Side-chain swaps in a nanobody against a YlxR family protein

Target, a YlxR family protein from Actinomycetes: MVSPNRSRKGSARAQPVRTCIGCRDRVTPSELIRIVAVVSGSAVTAVPDPRRSAPGRGAHLHPSLACLELAVRRKAFTRALRVEGQIELAAVKAYLGDPEGSLTSPPDQVSSTTTSPPGGAHR

Starting nanobody: EVQLVESGGGVVQPGGSLRLSCAASGSFSGVIVSAWYRQAPGKQRELVALIDFLGRTASADSVKGRFTISRVNAKDTVYLQMNSLRPEDTALYYCYMVVYPGPPLVAYWGQGTLVTVSS

Folding the sequences together gives this model.
């Protein structure tokens, strides 16, 4: 006996599994954000698609900076999204709520840009 | 088709301020991401600031605290407020948007607006 004639086997149809491209765990899609690539000329941008309505190939990631870092280290975005070259991740970082909003590096103790009030020209 | 029209560039002295604006026109149903990029002579184009459809932002470390990106959803317009400008901010500034005109998602670039910071 399987639930062969339960329409409820159809209810399991709403629960596909997806792999997080960071940690590689297989989980339900509700635990992951979907990310798609947008290519314009030589620029490739990863953008979140929280409504899963954007067409095309998607990658799935736990909404955590830890999984983002793993995915970056493994170059998983370029493979999963099947794009070439450098991919801009700033939109994904912003969506994850990166407190610094840094595009490339941790920006804590921001005295590095100025040791005194900015003002550049003699103020 | 979608067109991005930038304005607000110009010549300004160090320490001055400018506000760039970018208005999207054409047929689309929503903006997923808006951003400003810049390209100085002899350098690669770099992301300056980004705002997503939830209003979350990111900015380059070199402009953090000086530049602020904002957006007015009803007008599909994005702004870059640039304060405390420095000579190294001299560049051609480009508006960039990822929109939902139909499948697939499409990115558009503006033509660029020149910002020159010099005494």
């Amino acid at each position: 006996m399987v639930s062969p004639n339960r329409s409820r086997k159809g209810s399991a149809r709403a629960q596909p599994v997806r792999t997080c491209i960071g940690c590689r765990d297989r989980v339900t899609p509700s635990e992951l954000i979907r990310i798609v690539a947008v290519v314009s000329g030589s620029a490739v941008t990863a953008v979140p698609d929280p409504r899963r309505s954007a067409p095309g190939r998607g990658a799935h990631l736990h909404p955590s900076l830890a999984c983002l870092e793993l995915a970056v280290r493994r170059k998983a975005f370029t493979r999963a999204l099947r794009v070439e070259g450098q991919i801009e991740l700033a939109a994904v970082k912003a969506y994850l709520g990166d407190p610094e909003g840094s595009l490339t590096s941790p920006p804590d103790q921001v005295s590095s840009t100025t040791t005194s009030p900015p003002g550049g020209a003699h103020r | 088709e979608v067109q991005l029209v930038e304005s607000g560039g110009g010549v300004v002295q160090p320490g001055g301020s400018l506000r760039l604006s970018c208005a999207a026109s054409g047929s689309f149903s929503g903006v997923i991401v808006s951003a400003w990029y810049r390209q100085a002579p002899g350098k690669q184009r770099e992301l300056v600031a980004l705002i997503d459809f939830l209003g979350r932002t990111a900015s380059a470390d070199s402009v953090k605290g000086r530049f602020t990106i904002s957006r007015v959803n009803a007008k599909d317009t994005v702004y870059l407020q640039m304060n405390s400008l420095r000579p190294e901010d001299t560049a051609l500034y480009y508006c960039y948007m990822v929109v939902y005109p139909g499948p697939p998602l499409v990115a558009y670039w503006g033509q660029g607006t020149l910002v020159t910071v010099s005494s």

The site on the target spans strand residues such as Val38, Thr45 and Val47, a loop from Asp49 to Pro55, and a helix carrying Ala90, Ala91, Ala94 and Tyr95. Numbering runs sequentially along each chain, without an antibody scheme. All structures and binding effects here are computed estimates, still to be confirmed by experiment. Each trial swaps binder residues in the parent sequence, the best design up to that point.

Trial 1. In CDR2, glycine goes in place of Leu50, isoleucine in place of Arg56 and leucine in place of Ala58. Leu50 rests on target Ala90 and Ala91, Arg56 lies against target Ala94 and Tyr95 and hydrogen-bonds to the latter's backbone, and Ala58 meets target Gly101. If these swaps were made, binding would probably be severely compromised. No reliable pose emerges, and the parent stays. Stripping away the leucine may uncover the helix's small nonpolar side chains, though any of the swaps could contribute.

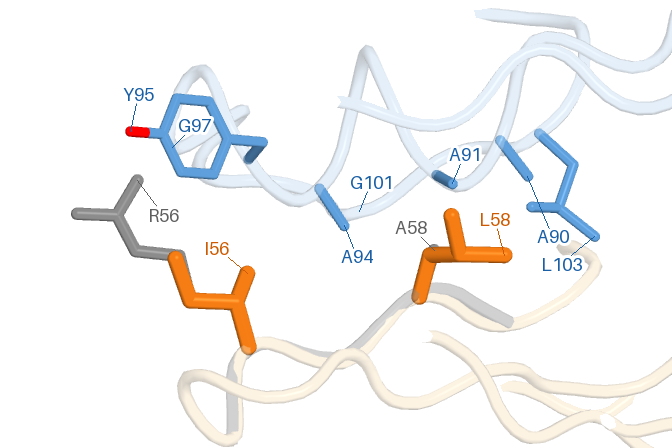
Isoleucine and leucine in place of binder Arg56 and Ala58 near target Ala90, Ala94 and Tyr95, with old side chains gray, new ones orange and target residues blue. Only one of the repeated predictions is pictured each time, with dashes for its possible hydrogen bonds; the discussion ignores those that don't recur across predictions.

Trial 2. Alanine goes in place of Val33 (CDR1), glycine in place of Ser59 (CDR2) and lysine in place of Tyr100 (CDR3). Val33 contacts target Val47, Ser59 grazes target Gly101 and Leu103, and Tyr100 brushes target Asp49 and Ser53. With these swaps, the binder's predicted hold loosens, and they are dropped. The placement is uncertain, but lost nonpolar bulk at position 33 is one possible cause.

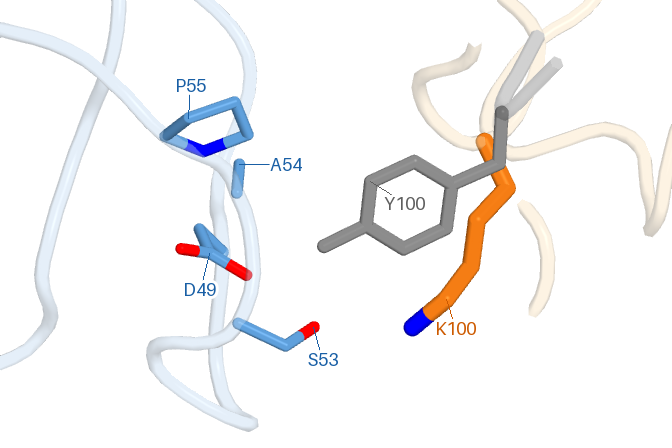
Lysine in place of binder Tyr100, near target Asp49, Ser53 and Pro55.

Trial 3. Arginine goes in place of Leu54 (CDR2), which leans on target Tyr95, and aspartate in place of Pro103 (CDR3), which leans on target Pro55. After these swaps, the binder is expected to gain affinity over the parent, and both are carried forward. The pose shifts: Arg54 lies against target Tyr95 and hydrogen-bonds to its backbone, Arg56 stops packing on that tyrosine, and Asp103 has no lasting partner. Arginine's long stem and polar tip may let it both pack and bond, although its effect is not isolated.

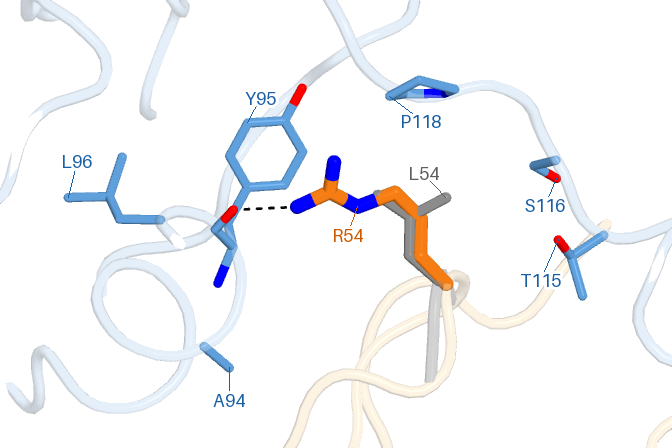
Arginine in place of binder Leu54, near target Ala94, Tyr95 and Leu96.

Trial 4. Phenylalanine goes in place of Val98, a CDR3 residue seated on target Val38 and Val47, and tyrosine in place of Asp103, which lacks a regular contact. Probably, the pair leaves the binder binding far less tightly, so the parent stands. The complex cannot be modelled with confidence. An aromatic ring may be too large for a spot that valine fills.

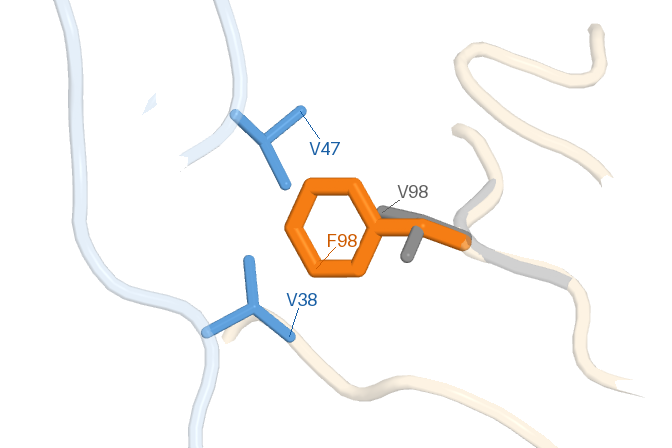
Phenylalanine in place of binder Val98, near target Val38 and Val47.

Trial 5. Leucine goes in place of Val98, and glutamate in place of Tyr100. The valine sits on target Val38 and Val47, while the tyrosine now hydrogen-bonds to target Asp49 and lies along target Arg51. The predicted outcome is a large loss of binding, and neither swap is kept. No dependable pose is found. Glutamate could be repelled by target Asp49, and leucine may fit the strand surface less neatly than valine.

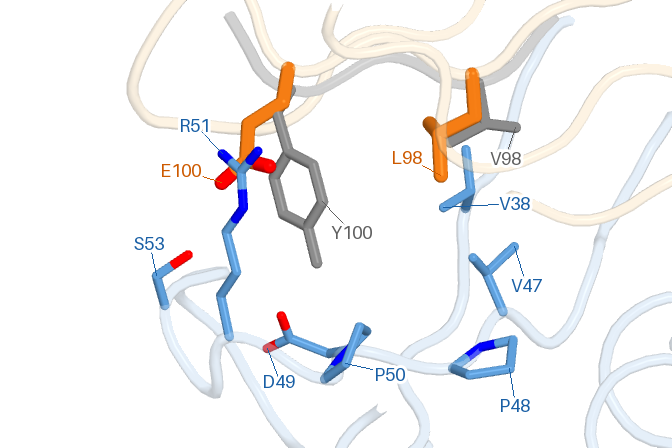
Leucine and glutamate in place of binder Val98 and Tyr100, near target Val38, Val47, Asp49 and Arg51.

Trial 6. Phenylalanine goes in place of both Leu50 and Pro104, and glutamate in place of Asp103. Leu50 covers target Ala90 and Ala91, Pro104 meets target Pro55, and Asp103 has no consistent partner. In terms of predicted binding, this is a long step backward from the parent, which is retained. The pose is unresolved. Either ring might crowd a surface that a smaller side chain already reaches.

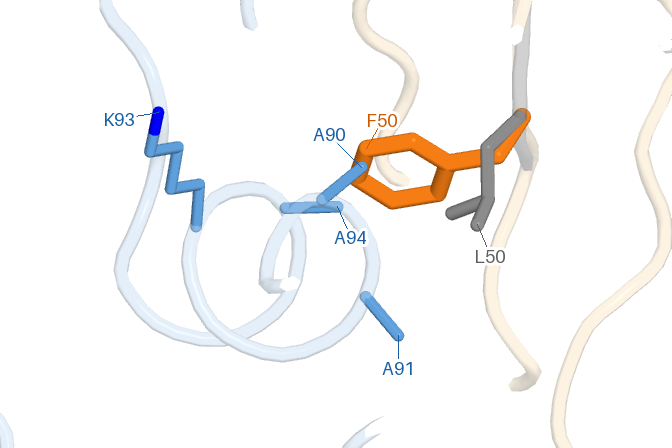
Phenylalanine in place of binder Leu50, near target Ala90, Ala91 and Ala94.

Trial 7. Arginine goes in place of Ser29 (CDR1), which hydrogen-bonds to target Arg51, and phenylalanine in place of Arg54, which packs and bonds at target Tyr95. If both swaps were made, binding would probably be badly compromised, and they are set aside. No trustworthy pose results. Arg29 would bring like charge toward target Arg51, and a phenylalanine side chain cannot supply arginine's hydrogen bond, so either may be responsible.

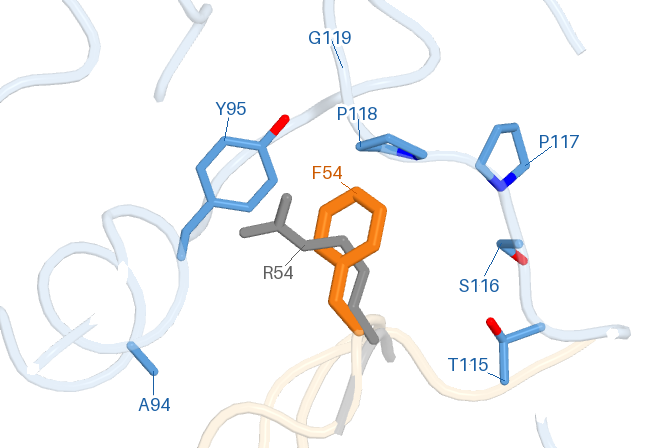
Phenylalanine in place of binder Arg54, near target Ala94 and Tyr95.

Trial 8. Glycine goes in place of both Ala58 and Pro104, and glutamate in place of Tyr100. Ala58 skims target Ala90, Pro104 rests on target Pro55, and Tyr100 engages target Asp49 and Arg51. With these swaps, the modelled hold loosens greatly, and the parent is unchanged. The binder has no well-defined placement. Glutamate again removes the ring and puts acid near acid, while glycine at 104 may make CDR3 too flexible.

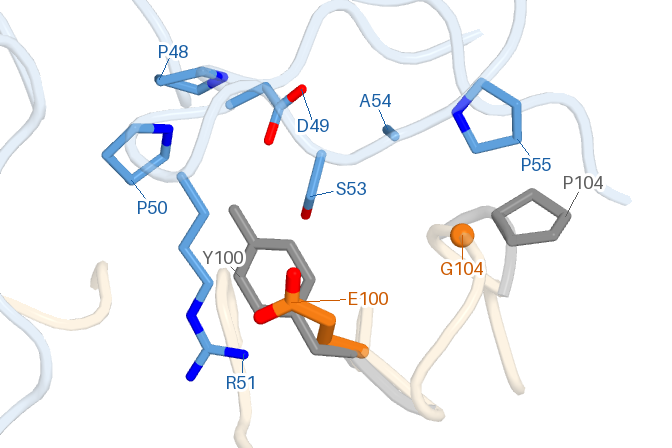
Glutamate and glycine in place of binder Tyr100 and Pro104, near target Asp49, Arg51 and Pro55.

Trial 9. Glutamine goes in place of Leu50, on target Ala90 and Ala91, and alanine in place of Arg56, now on target Ala94 and Gly97. After these swaps, the binder is predicted to lose much of the parent's affinity, and both are discarded. The pose is again uncertain. A polar amide plausibly makes a poor partner for alanine methyl groups.

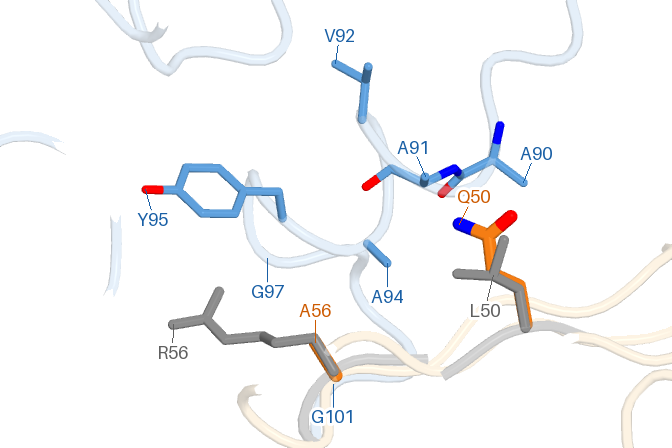
Glutamine and alanine in place of binder Leu50 and Arg56, near target Ala90, Ala91 and Ala94.

Trial 10. Tyrosine goes in place of Arg54, the partner of target Tyr95, and proline in place of Tyr100, the partner of target Asp49 and Arg51. Probably, this leaves the binder binding much less tightly, and the parent continues. No convincing complex forms in the model. Proline lacks the hydroxyl and constrains the backbone, and a rigid ring at 54 may not reach where arginine does.

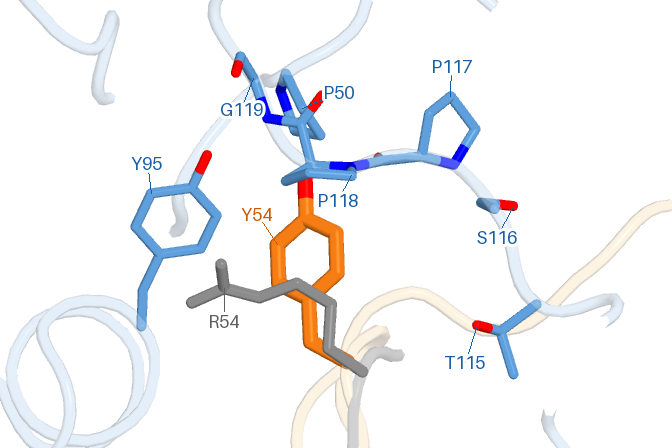
Tyrosine in place of binder Arg54, near target Pro50 and Tyr95.

Trial 11. Aspartate goes in place of Ser29, hydrogen-bonded to target Arg51, and leucine in place of Phe53 (CDR2), which lies against target Pro50 and Tyr95. The computed outcome is a large loss of binding, so neither is adopted. The pose shifts and neither new residue holds a contact. Binder Ile32 also leaves target Pro50, and binder Pro104 leaves target Pro55. Leucine may be too small to bridge loop and helix, and aspartate forms no salt bridge to compensate.

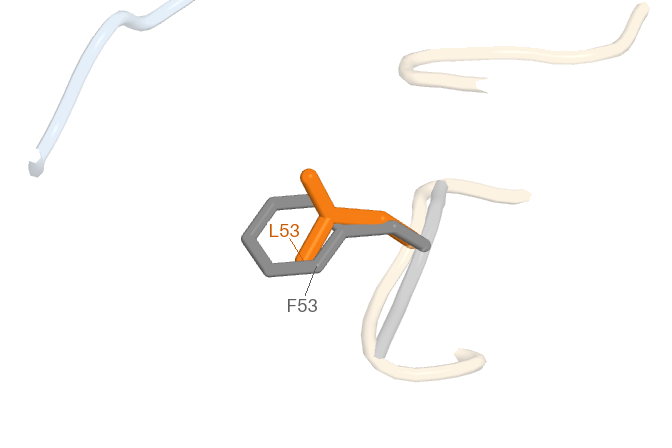
Leucine in place of binder Phe53, shown without target residues.

Trial 12. Leucine goes in place of Phe53, glycine in place of Arg54 and histidine in place of Gly55. Phe53 contacts target Pro50 and Tyr95, Arg54 packs and bonds at that same tyrosine, and Gly55 grazes target Gly101. In terms of expected binding, this is a major step backward, and the parent stays. No pose is reliable. Altering both side chains around target Tyr95 likely undermines the grip on the helix.

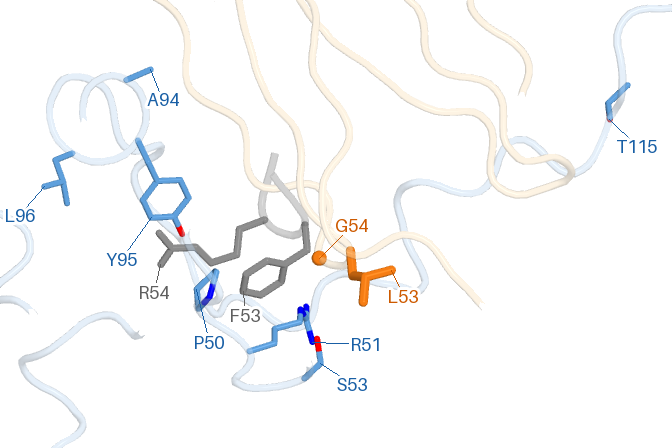
Leucine and glycine in place of binder Phe53 and Arg54, near target Pro50 and Tyr95.

Trial 13. In CDR2, serine goes in place of Asp52, which only brushes target Ala94 and Tyr95, and glycine in place of Arg56, which rests on target Ala94 and Gly97. If these swaps were made, binding would probably be improved, and both join the parent sequence. In the shifted pose, Ser52 settles against target Ala94 and Tyr95, while Gly56 just skims that alanine. Binder Tyr100 gains packing on target Pro50, and the backbone of binder Asp103 hydrogen-bonds to target Ser53. Smaller, uncharged residues may let CDR2 approach the helix more closely. Arg56 is dispensable here, which points suspicion toward the Leu50 swaps in trials 1 and 9.

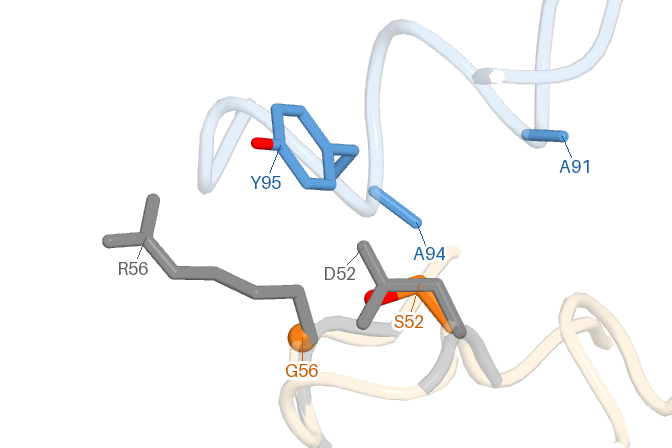
Serine and glycine in place of binder Asp52 and Arg56, near target Ala91, Ala94 and Tyr95.

Trial 14. Glutamine goes in place of Leu50, still on target Ala90 and Ala91, and lysine in place of Arg54, still packed and bonded at target Tyr95. With this pair, the predicted hold loosens sharply, and the parent is kept. The placement is doubtful. Lysine preserves the charge but lacks arginine's flat tip. Since Gln50 also features in the loss in trial 9, the lysine's share is unclear.

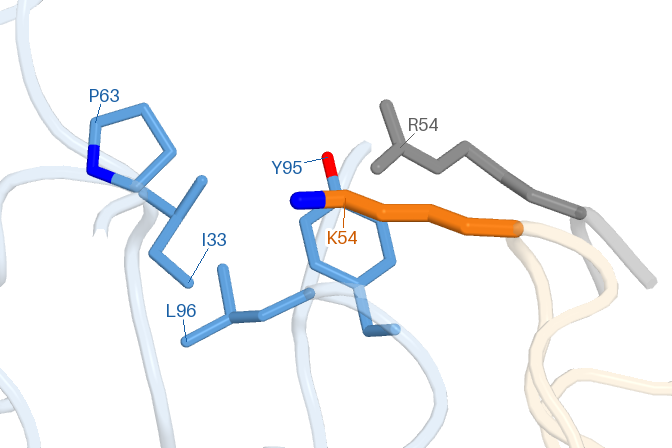
Lysine in place of binder Arg54, near target Tyr95 and Leu96.

Trial 15. Glutamate goes in place of Gly30 (CDR1), isoleucine in place of Thr57 (CDR2) and alanine in place of Pro104 (CDR3). The old residues make only glancing contact: Gly30 with target Arg51, Thr57 with target Ala94 and Asp98, and Pro104 with target Pro55. After these swaps, the binder is expected to gain affinity, and all are carried forward. The pose shifts, Glu30 forms a salt bridge with target Arg51, Ala104 packs against target Pro55, and Ile57 only grazes target Ala94. Binder Ala58 now rests on target Ala90, the backbone of binder Gly102 bonds to target Arg51, and binder Asp103 pairs backbone to backbone with target Ala54. Binder Ser29 loses a backbone hydrogen bond to target Arg51. The charge pairing and a better-seated CDR3 are plausible causes, but no swap is tested alone.

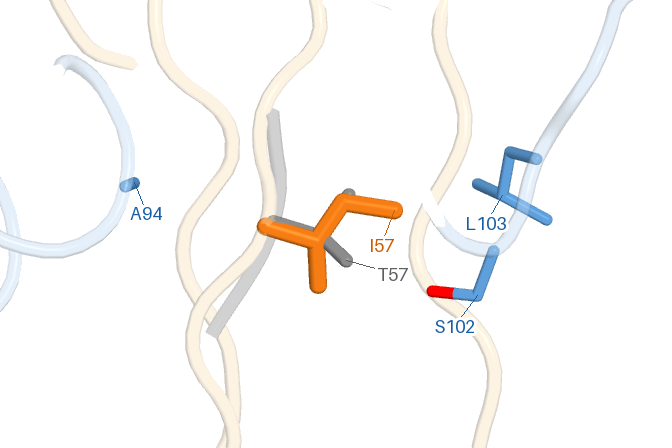
Isoleucine in place of binder Thr57, near target Ala94, Ser102 and Leu103.

The best design overall combines trials 3, 13 and 15. It is predicted to bind far better than the start, with a confidently modelled interface.

Final nanobody: EVQLVESGGGVVQPGGSLRLSCAASGSFSEVIVSAWYRQAPGKQRELVALISFRGGIASADSVKGRFTISRVNAKDTVYLQMNSLRPEDTALYYCYMVVYPGDALVAYWGQGTLVTVSS

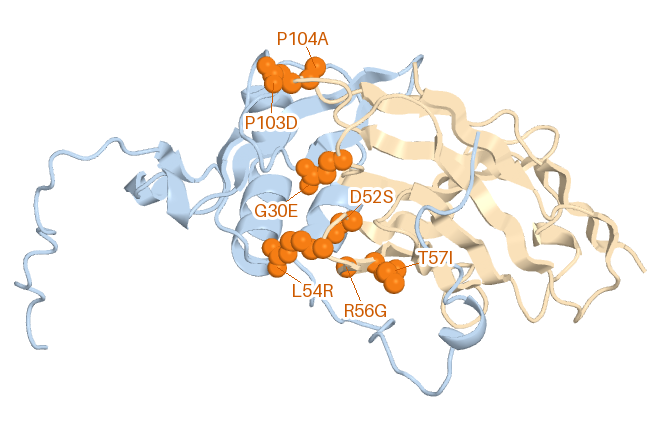
The whole final complex, with the target pale blue, the binder pale orange and side chains that differ from the start as orange spheres.

Against the target helix, the predictions favor a mid-sized nonpolar binder residue, Leu50, over target Ala90 and Ala91. They also favor aromatic Phe53 between target Pro50 and Tyr95, and long, hydrogen-bonding Arg54 on that tyrosine, with small residues at binder positions 52 and 56. On the strands, compact Val98 covers target Val38 and Val47, while binder Tyr96 and Trp109 hydrogen-bond to target Thr45 and Ser40.

At the target loop, the predictions favor binder Ser29 and acidic Glu30 facing target Arg51, and Tyr100 offering both a ring and a hydrogen bond across target Asp49 to Arg51. The binder backbone at 102 and 103 adds hydrogen bonds, and small Ala104 meets target Pro55.

The predictions disfavor glycine, glutamine or phenylalanine at binder position 50, leucine at 53, an aromatic ring at 54, extra bulk at 98, loss of the tyrosine at 100 and positive charge at 29. Every trial combines swaps, so each of these preferences remains an inference.